Client: My target is acyl-coenzyme A thioesterase THEM4 from candidate division Zixibacteria: MLEVARYSGCFVCGQKNDIGLKARFFFKDGKAVTEYTAEKRFEGYHGVFHGGITATLLDEVMIKALLAKDIYALTVELTVRFHKTVHVGQKLKLTGRVEKSKGRLYVTSGEVTSDDGELVATATGKYLEVKGDMKNKLLESLET

My starting design is a 63-residue minibinder: SNNWFSDGMDREFLRDVLADLAREMRENGYTEAQVAEAARQVTAAVRRGDDAEVFRIFEHYLF

Computed backbone of the complex, before any changes:
Amino acid sequence: MLEVARYSGCFVCGQKNDIGLKARFFFKDGKAVTEYTAEKRFEGYHGVFHGGITATLLDEVMIKALLAKDIYALTVELTVRFHKTVHVGQKLKLTGRVEKSKGRLYVTSGEVTSDDGELVATATGKYLEVKGDMKNKLLESLET
Amino acid sequence: SNNWFSDGMDREFLRDVLADLAREMRENGYTEAQVAEAARQVTAAVRRGDDAEVFRIFEHYLF
Repeated sequence: MLEVARYSGCFVCGQKNDIGLKARFFFKDGKAVTEYTAEKRFEGYHGVFHGGITATLLDEVMIKALLAKDIYALTVELTVRFHKTVHVGQKLKLTGRVEKSKGRLYVTSGEVTSDDGELVATATGKYLEVKGDMKNKLLESLET
Repeated sequence: SNNWFSDGMDREFLRDVLADLAREMRENGYTEAQVAEAARQVTAAVRRGDDAEVFRIFEHYLF
């Protein structure tokens, strides 16, 4: 299991973002994976983990499936379906994978399960690979 | 545009995207008239920062 690279100031994976999630991502068996405990500081409604944080974790785990393959891309579309409420304190497992690609276009899927095995959210993502100067900007942001 | 890059990078992005689209369309048997129309649509979408429309146009022709 190989750890996927991080962007130093990223809200999700960045270690230099003091208000960020500081999630770590790994690549195994064709999927990007992460685990994340639903922290109280990201509470939405009382006792409920904010769905927007679940969504940003899904976006990240899906784009990490590209980054693990040295594909640098921008999120073009994120579609999330929430199946079950995530409560503060729940441990989540997220996976993301590439479903199809053509040229610089990537379509991904993502899933969030709770530690009891329940599916709590799903997503699809559309990502556009960047090259040249745009890619160089992303490379400059990498944590090494 | 709706990305984090300068206008100069947007022009580079447009050139690269148009070249990739034209190449892929020709390889898939599209006519030059179809390539030109797709290029006009992508150019307009890039200039207004509509990355979702850029993706949709590519998806239409390439998937």

What is the site like?

Consultant: Its strands carry hydrophobic Leu74, Val76, Leu105, Val107 and Leu128, and a helix adds Met134 and Leu138. The target's charges here are mostly positive, including Lys100, Lys102, Arg104, Lys126 and Lys137, though Glu129 and Asp133 are acidic. Every structure and binding outcome we discuss is computed rather than measured.

Client: The first candidate changes binder Phe55 to Tyr, in helix 3. The start has no reliable pose to read contacts from. Is this a gain or a loss for binding?

Consultant: A predicted gain. Tyr55 rests against target Val76, Leu105, Lys126 and Tyr127. The added hydroxyl may help orient the ring, though no specific hydrogen bond is evident. This becomes the template, the best design so far, on which the next mutation is made.

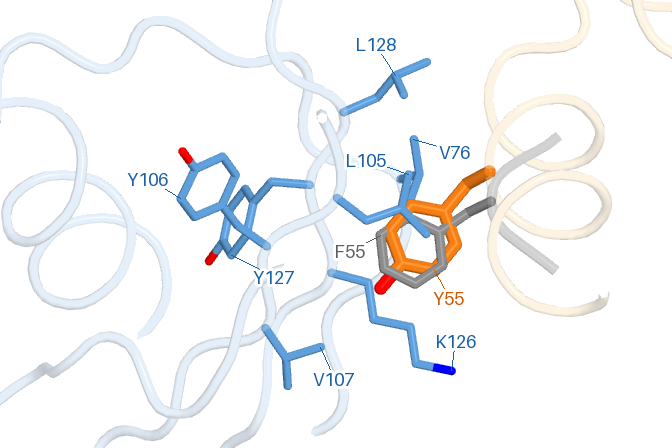
Binder Phe55 (old side chain, gray) to Tyr (new, orange), with target residues including Val76, Leu105, Lys126 and Tyr127 in blue. Here and below, any dashes link polar atoms that lie close in one sampled model; the text counts only contacts that most of the models share.

Client: Binder Asp20, in helix 1, forms a salt bridge with target Arg104. Would Asp20 to Tyr raise or lower binding?

Consultant: Lower it sharply, by prediction, leaving no dependable pose. A bulky neutral ring probably cannot replace the charge pair.

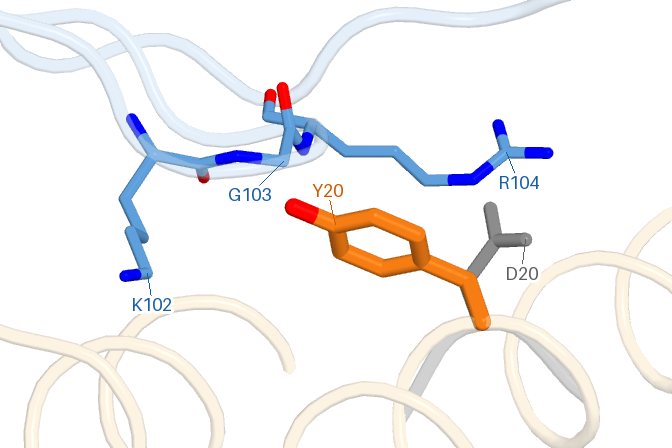
Asp20 to Tyr, overlaid on the template's pose, with target Lys102 and Arg104.

Client: True or false: changing that same Arg104 partner, binder Asp20, to Met would outperform the template.

Consultant: False, it is expected to do far worse, again without a settled pose. A flexible neutral chain fails too, which points to the lost charge. Asp20 stays.

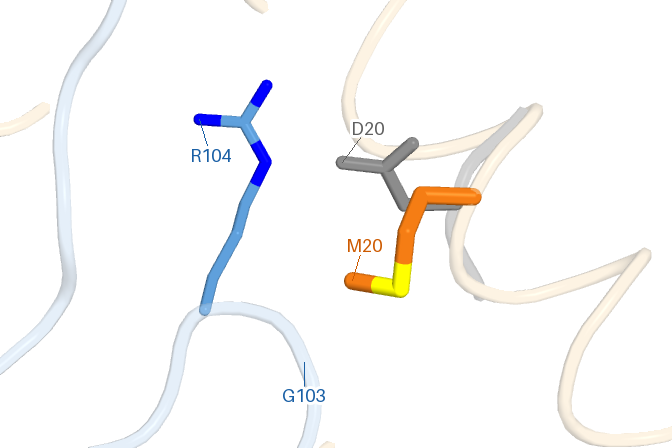
Asp20 to Met, overlaid on the template's pose, with target Gly103 and Arg104.

Client: Binder Tyr55 touches target Val76, Leu105, Lys126 and Tyr127. Is Tyr55 to Arg a gain or a loss?

Consultant: A large predicted loss, and the binder cannot be placed with confidence. A positive charge probably sits badly on a partly hydrophobic patch beside Lys126.

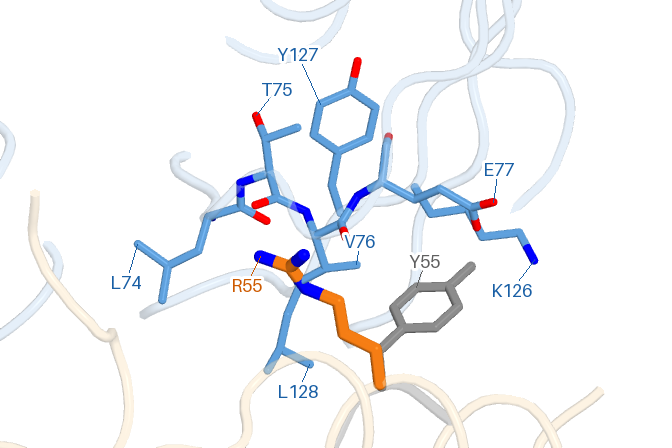
Tyr55 to Arg, overlaid on the template's pose, with target Val76, Lys126 and Tyr127.

Client: Binder Trp4, in the opening loop, lies against target Lys137 and Leu138. Would Trp4 to Phe raise or lower binding?

Consultant: Raise it, in the model. Phe4 keeps both contacts, and binder Phe5 now reaches Leu138, perhaps because the smaller ring leaves it room. Phe4 joins the template.

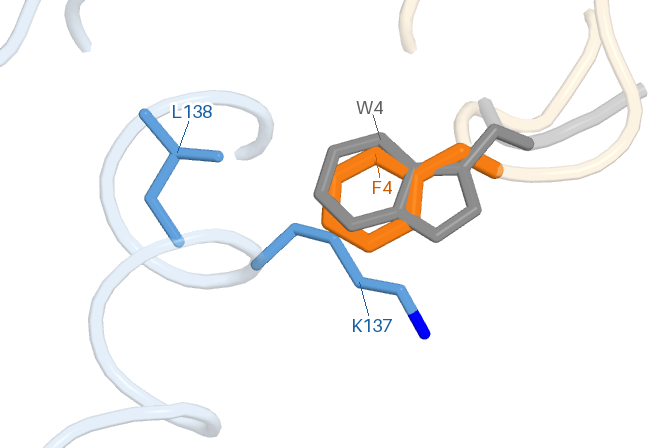
Trp4 to Phe, with target Lys137 and Leu138.

Client: Binder Phe13, in helix 1, touches target Met134. True or false: Phe13 to Tyr would beat the template.

Consultant: False, it is predicted to underperform. Tyr13 still meets Met134, but binder Phe5 loses target Leu74 and Leu138, and binder Met9 loses target Lys137. Accommodating the hydroxyl may shift the nearby packing.

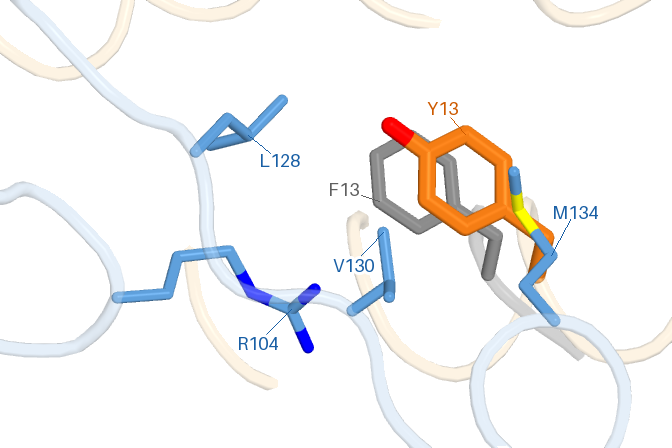
Phe13 to Tyr, with target Leu128, Val130 and Met134.

Client: Binder Met9, also in helix 1, lies along target Asp133, Met134 and Lys137. Is Met9 to Asp a gain or a loss?

Consultant: A computed loss. Asp9 makes a salt bridge with Lys137 but sits near the negative Asp133. Although binder Phe13 gains target Leu128, other contacts go, including the bridge from binder Glu24 to target Lys102. Repulsion and lost contacts plausibly outweigh the new pairing.

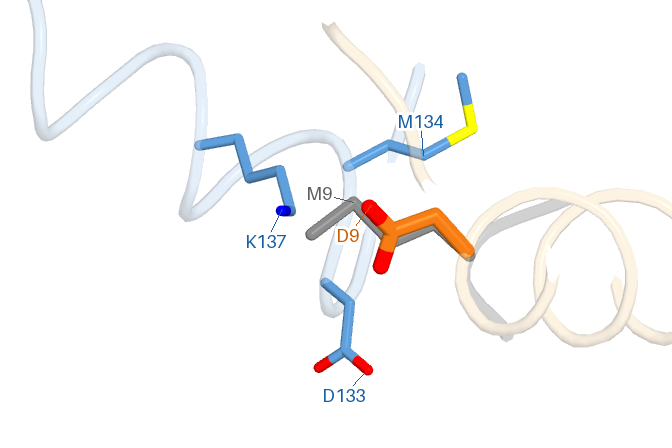
Met9 to Asp, with target Asp133, Met134 and Lys137.

Client: Its neighbor, binder Asp10, has no consistent contact with the target. Would Asp10 to Met raise or lower binding?

Consultant: It is expected to raise it. Met10 reaches target Met134, while target Leu128 trades contact with binder Tyr55 for binder Phe13. A nonpolar chain probably suits the surroundings of Met134 better than a carboxylate. The template takes Met10.

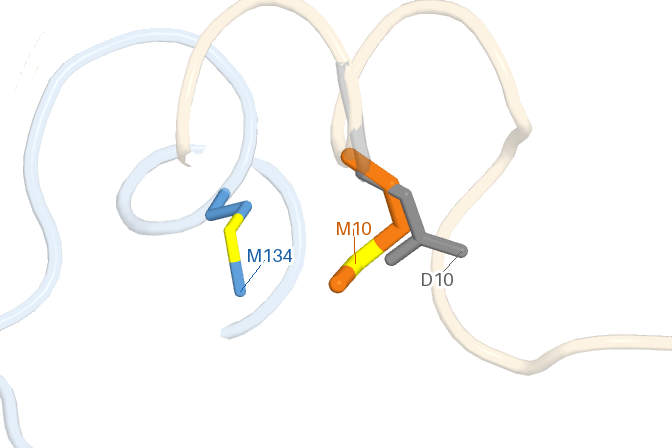
Asp10 to Met, with target Met134.

Client: Binder Glu59, in helix 3, forms a salt bridge with target Lys126. True or false: Glu59 to Trp would outperform the template.

Consultant: False, its modelled binding is weaker. Trp59 touches target Lys100, Leu105 and Val107, but the bridge is gone and binder Phe63 loses target Ser101. The extra packing apparently does not repay those losses.

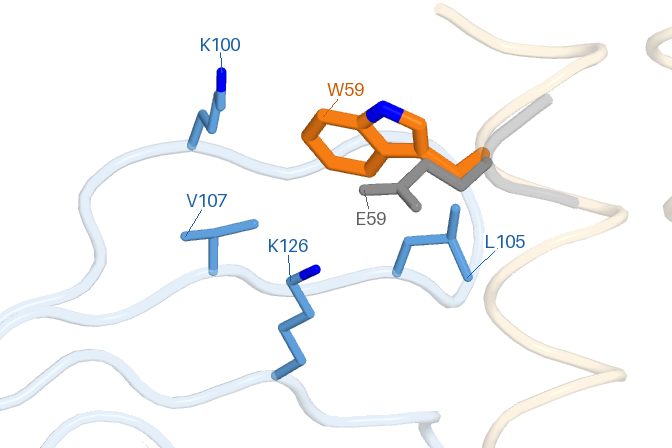
Glu59 to Trp, with target Lys100, Leu105, Val107 and Lys126.

Client: Binder Phe4 contacts target Lys137 and Leu138. Is Phe4 to Ile a gain or a loss?

Consultant: Neither; the prediction is a wash. Ile4 keeps only Lys137, which suggests this position can spare its Leu138 contact. The template retains Phe4.

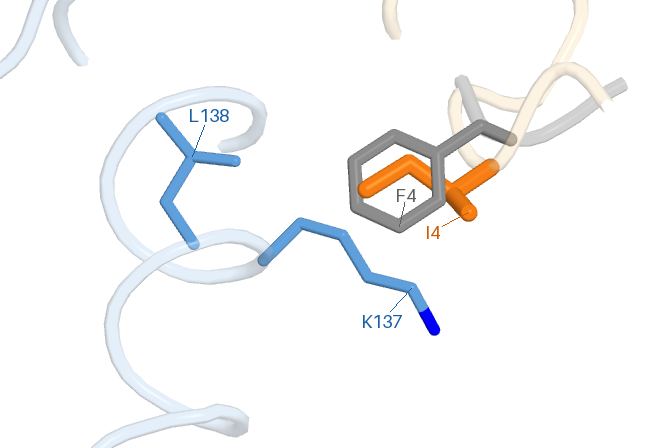
Phe4 to Ile, with target Lys137 and Leu138.

Client: Binder Asp51, in helix 3, only grazes target Leu74, Val76 and Leu128. Would Asp51 to Phe raise or lower binding?

Consultant: Raise it, by prediction. Phe51 settles against target Leu74, Leu128 and Met134. A carboxylate is costly to bury among such side chains, whereas a ring can cover them, which likely explains the gain. Phe51 is carried forward.

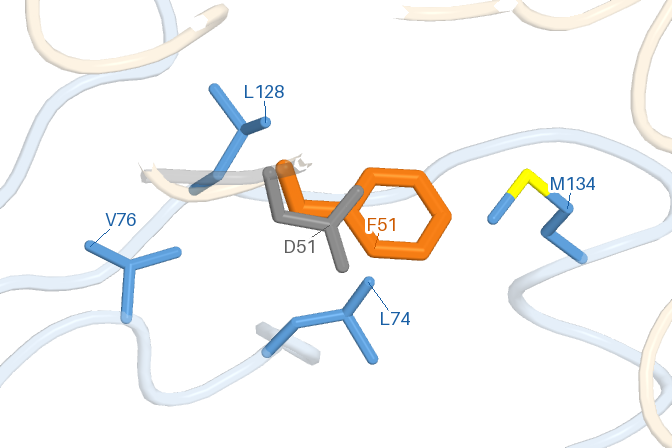
Asp51 to Phe, with target Leu74, Val76, Leu128 and Met134.

Client: Binder Glu24, in helix 1, pairs its charge with target Lys102. True or false: Glu24 to Tyr would beat the template.

Consultant: False, the two are predicted to roughly tie. Tyr24 leans on Lys102, so packing against the lysine may compensate for the salt bridge. Glu24 stays.

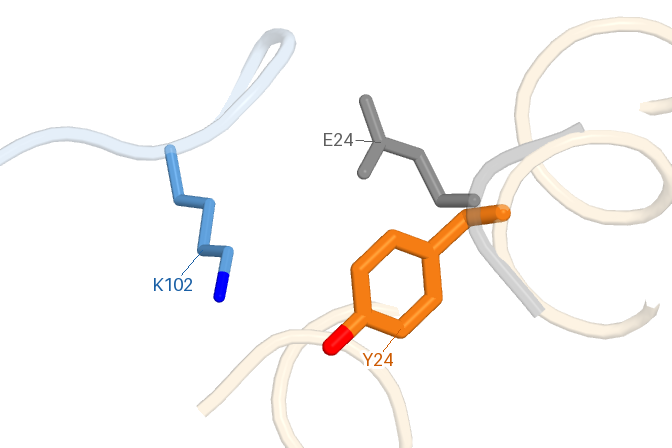
Glu24 to Tyr, with target Lys102.

Client: Binder Phe5, in the opening loop, touches target Leu74, Met134, Lys137 and Leu138. Is Phe5 to Val a gain or a loss?

Consultant: A large loss in the model. Val5 holds only Met134. Though hydrophobic, it seems too short to span the target's strand and helix as the ring does.

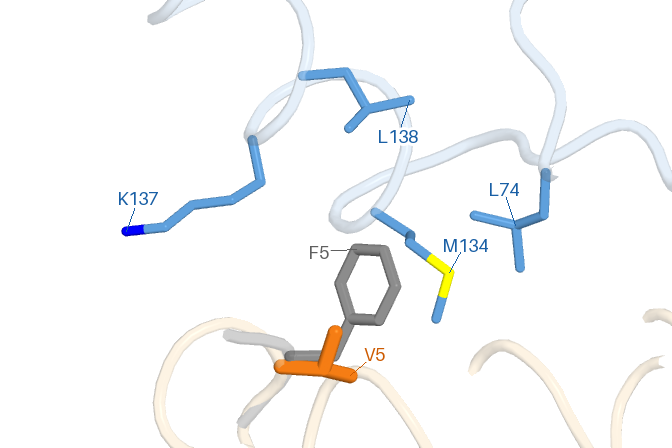
Phe5 to Val, with target Leu74, Met134, Lys137 and Leu138.

Client: Back to binder Tyr55, on target Val76, Leu105, Lys126 and Tyr127. Would Tyr55 to Leu raise or lower binding?

Consultant: It is predicted to lower it greatly. Leu55 keeps those partners and adds target Leu128, and binder Glu59 gains packing on Leu105 and Lys126. Meanwhile binder Phe13 loses Leu128 and binder Phe58 loses Leu105. These exchanges do not explain so large a drop. Since Phe and Arg also trail Tyr, both ring and hydroxyl may matter.

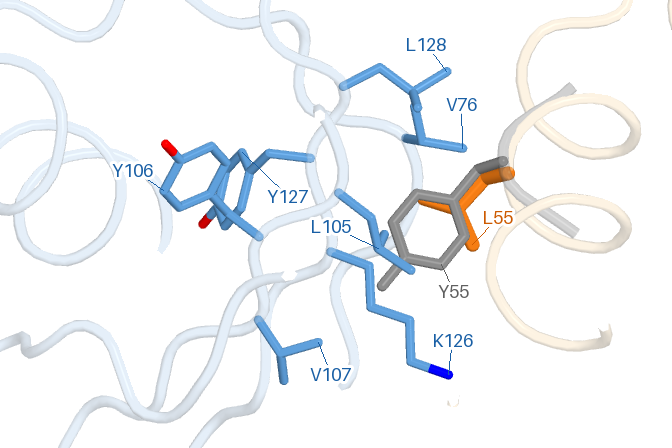
Tyr55 to Leu, with target Val76, Leu105, Lys126, Tyr127 and Leu128.

Client: Binder Phe63, at the chain's end, covers target Lys100, Ser101, Lys102 and Leu105. True or false: Phe63 to Leu would outperform the template.

Consultant: False, they are expected to be about level. Leu63 keeps only Lys102, and binder Leu62 loses its contact with that lysine. These terminal contacts may contribute little. Phe63 stays.

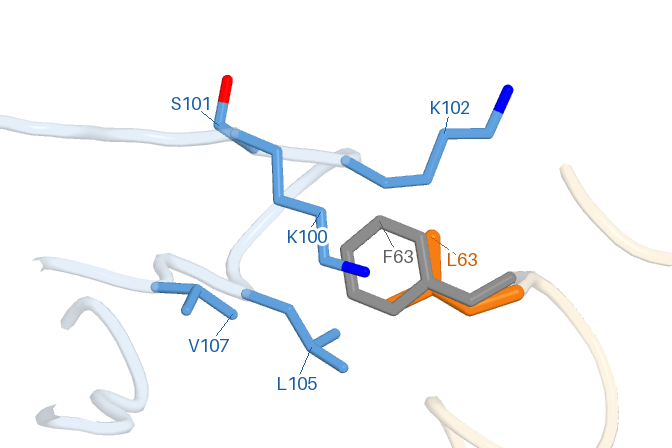
Phe63 to Leu, with target Lys100, Ser101, Lys102 and Leu105.

Client: Binder Phe13 now sits against target Leu128 and Met134. Is Phe13 to Arg a gain or a loss?

Consultant: A large predicted loss, with no trustworthy pose. It would probably put a charge against hydrophobic side chains, near the target's own positive Arg104.

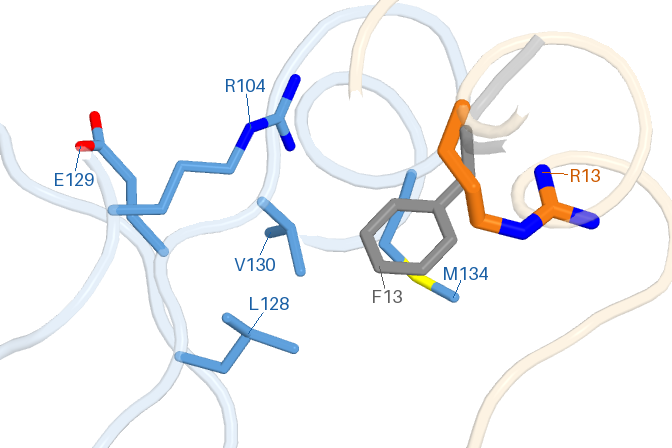
Phe13 to Arg, overlaid on the template's pose, with target Arg104, Leu128 and Met134.

Client: Which candidate ranks best overall?

Consultant: The one combining Trp4 to Phe, Asp10 to Met, Asp51 to Phe and Phe55 to Tyr: SNNFFSDGMMREFLRDVLADLAREMRENGYTEAQVAEAARQVTAAVRRGDFAEVYRIFEHYLF

Its predicted binding is far better than the start's, and its interface is modelled with confidence.

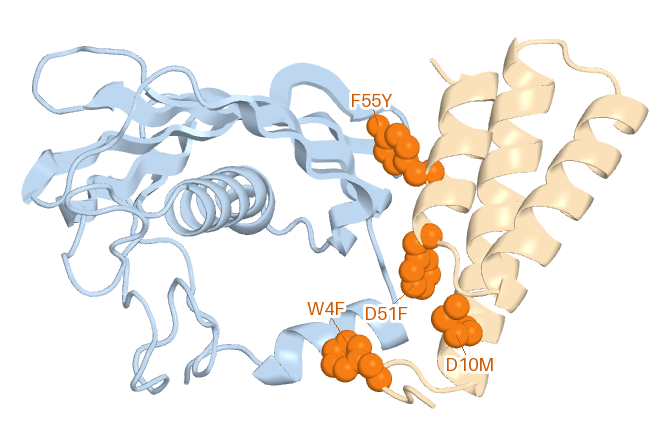
The final complex, with the target pale blue, the binder pale orange and side chains that differ from the start as orange spheres.

Client: So what does this target want from a binder?

Consultant: The predictions favor an aromatic center flanked by acidic residues. Binder Phe5, Phe13 and Phe51 together cover target Leu74, Leu128, Met134 and Leu138. Binder position 55, against target Val76, Leu105, Lys126 and Tyr127, prefers Tyr to Phe, Leu or Arg. Binder Asp20 and Glu59 are worth keeping for their salt bridges to target Arg104 and Lys126.

Met is favored over Asp at binder positions 9 and 10, although Met10 is not among the final design's steady contacts. There is more freedom at positions 4, 24 and 63, where Ile, Tyr and Leu respectively do about as well as the template.

The predictions argue against putting charge on the hydrophobic patch, neutralizing Asp20, shrinking Phe5 or adding a hydroxyl to Phe13. They also caution against judging a side chain by how much it touches, since Trp59 and Leu55 both reach more of the target and still rank lower.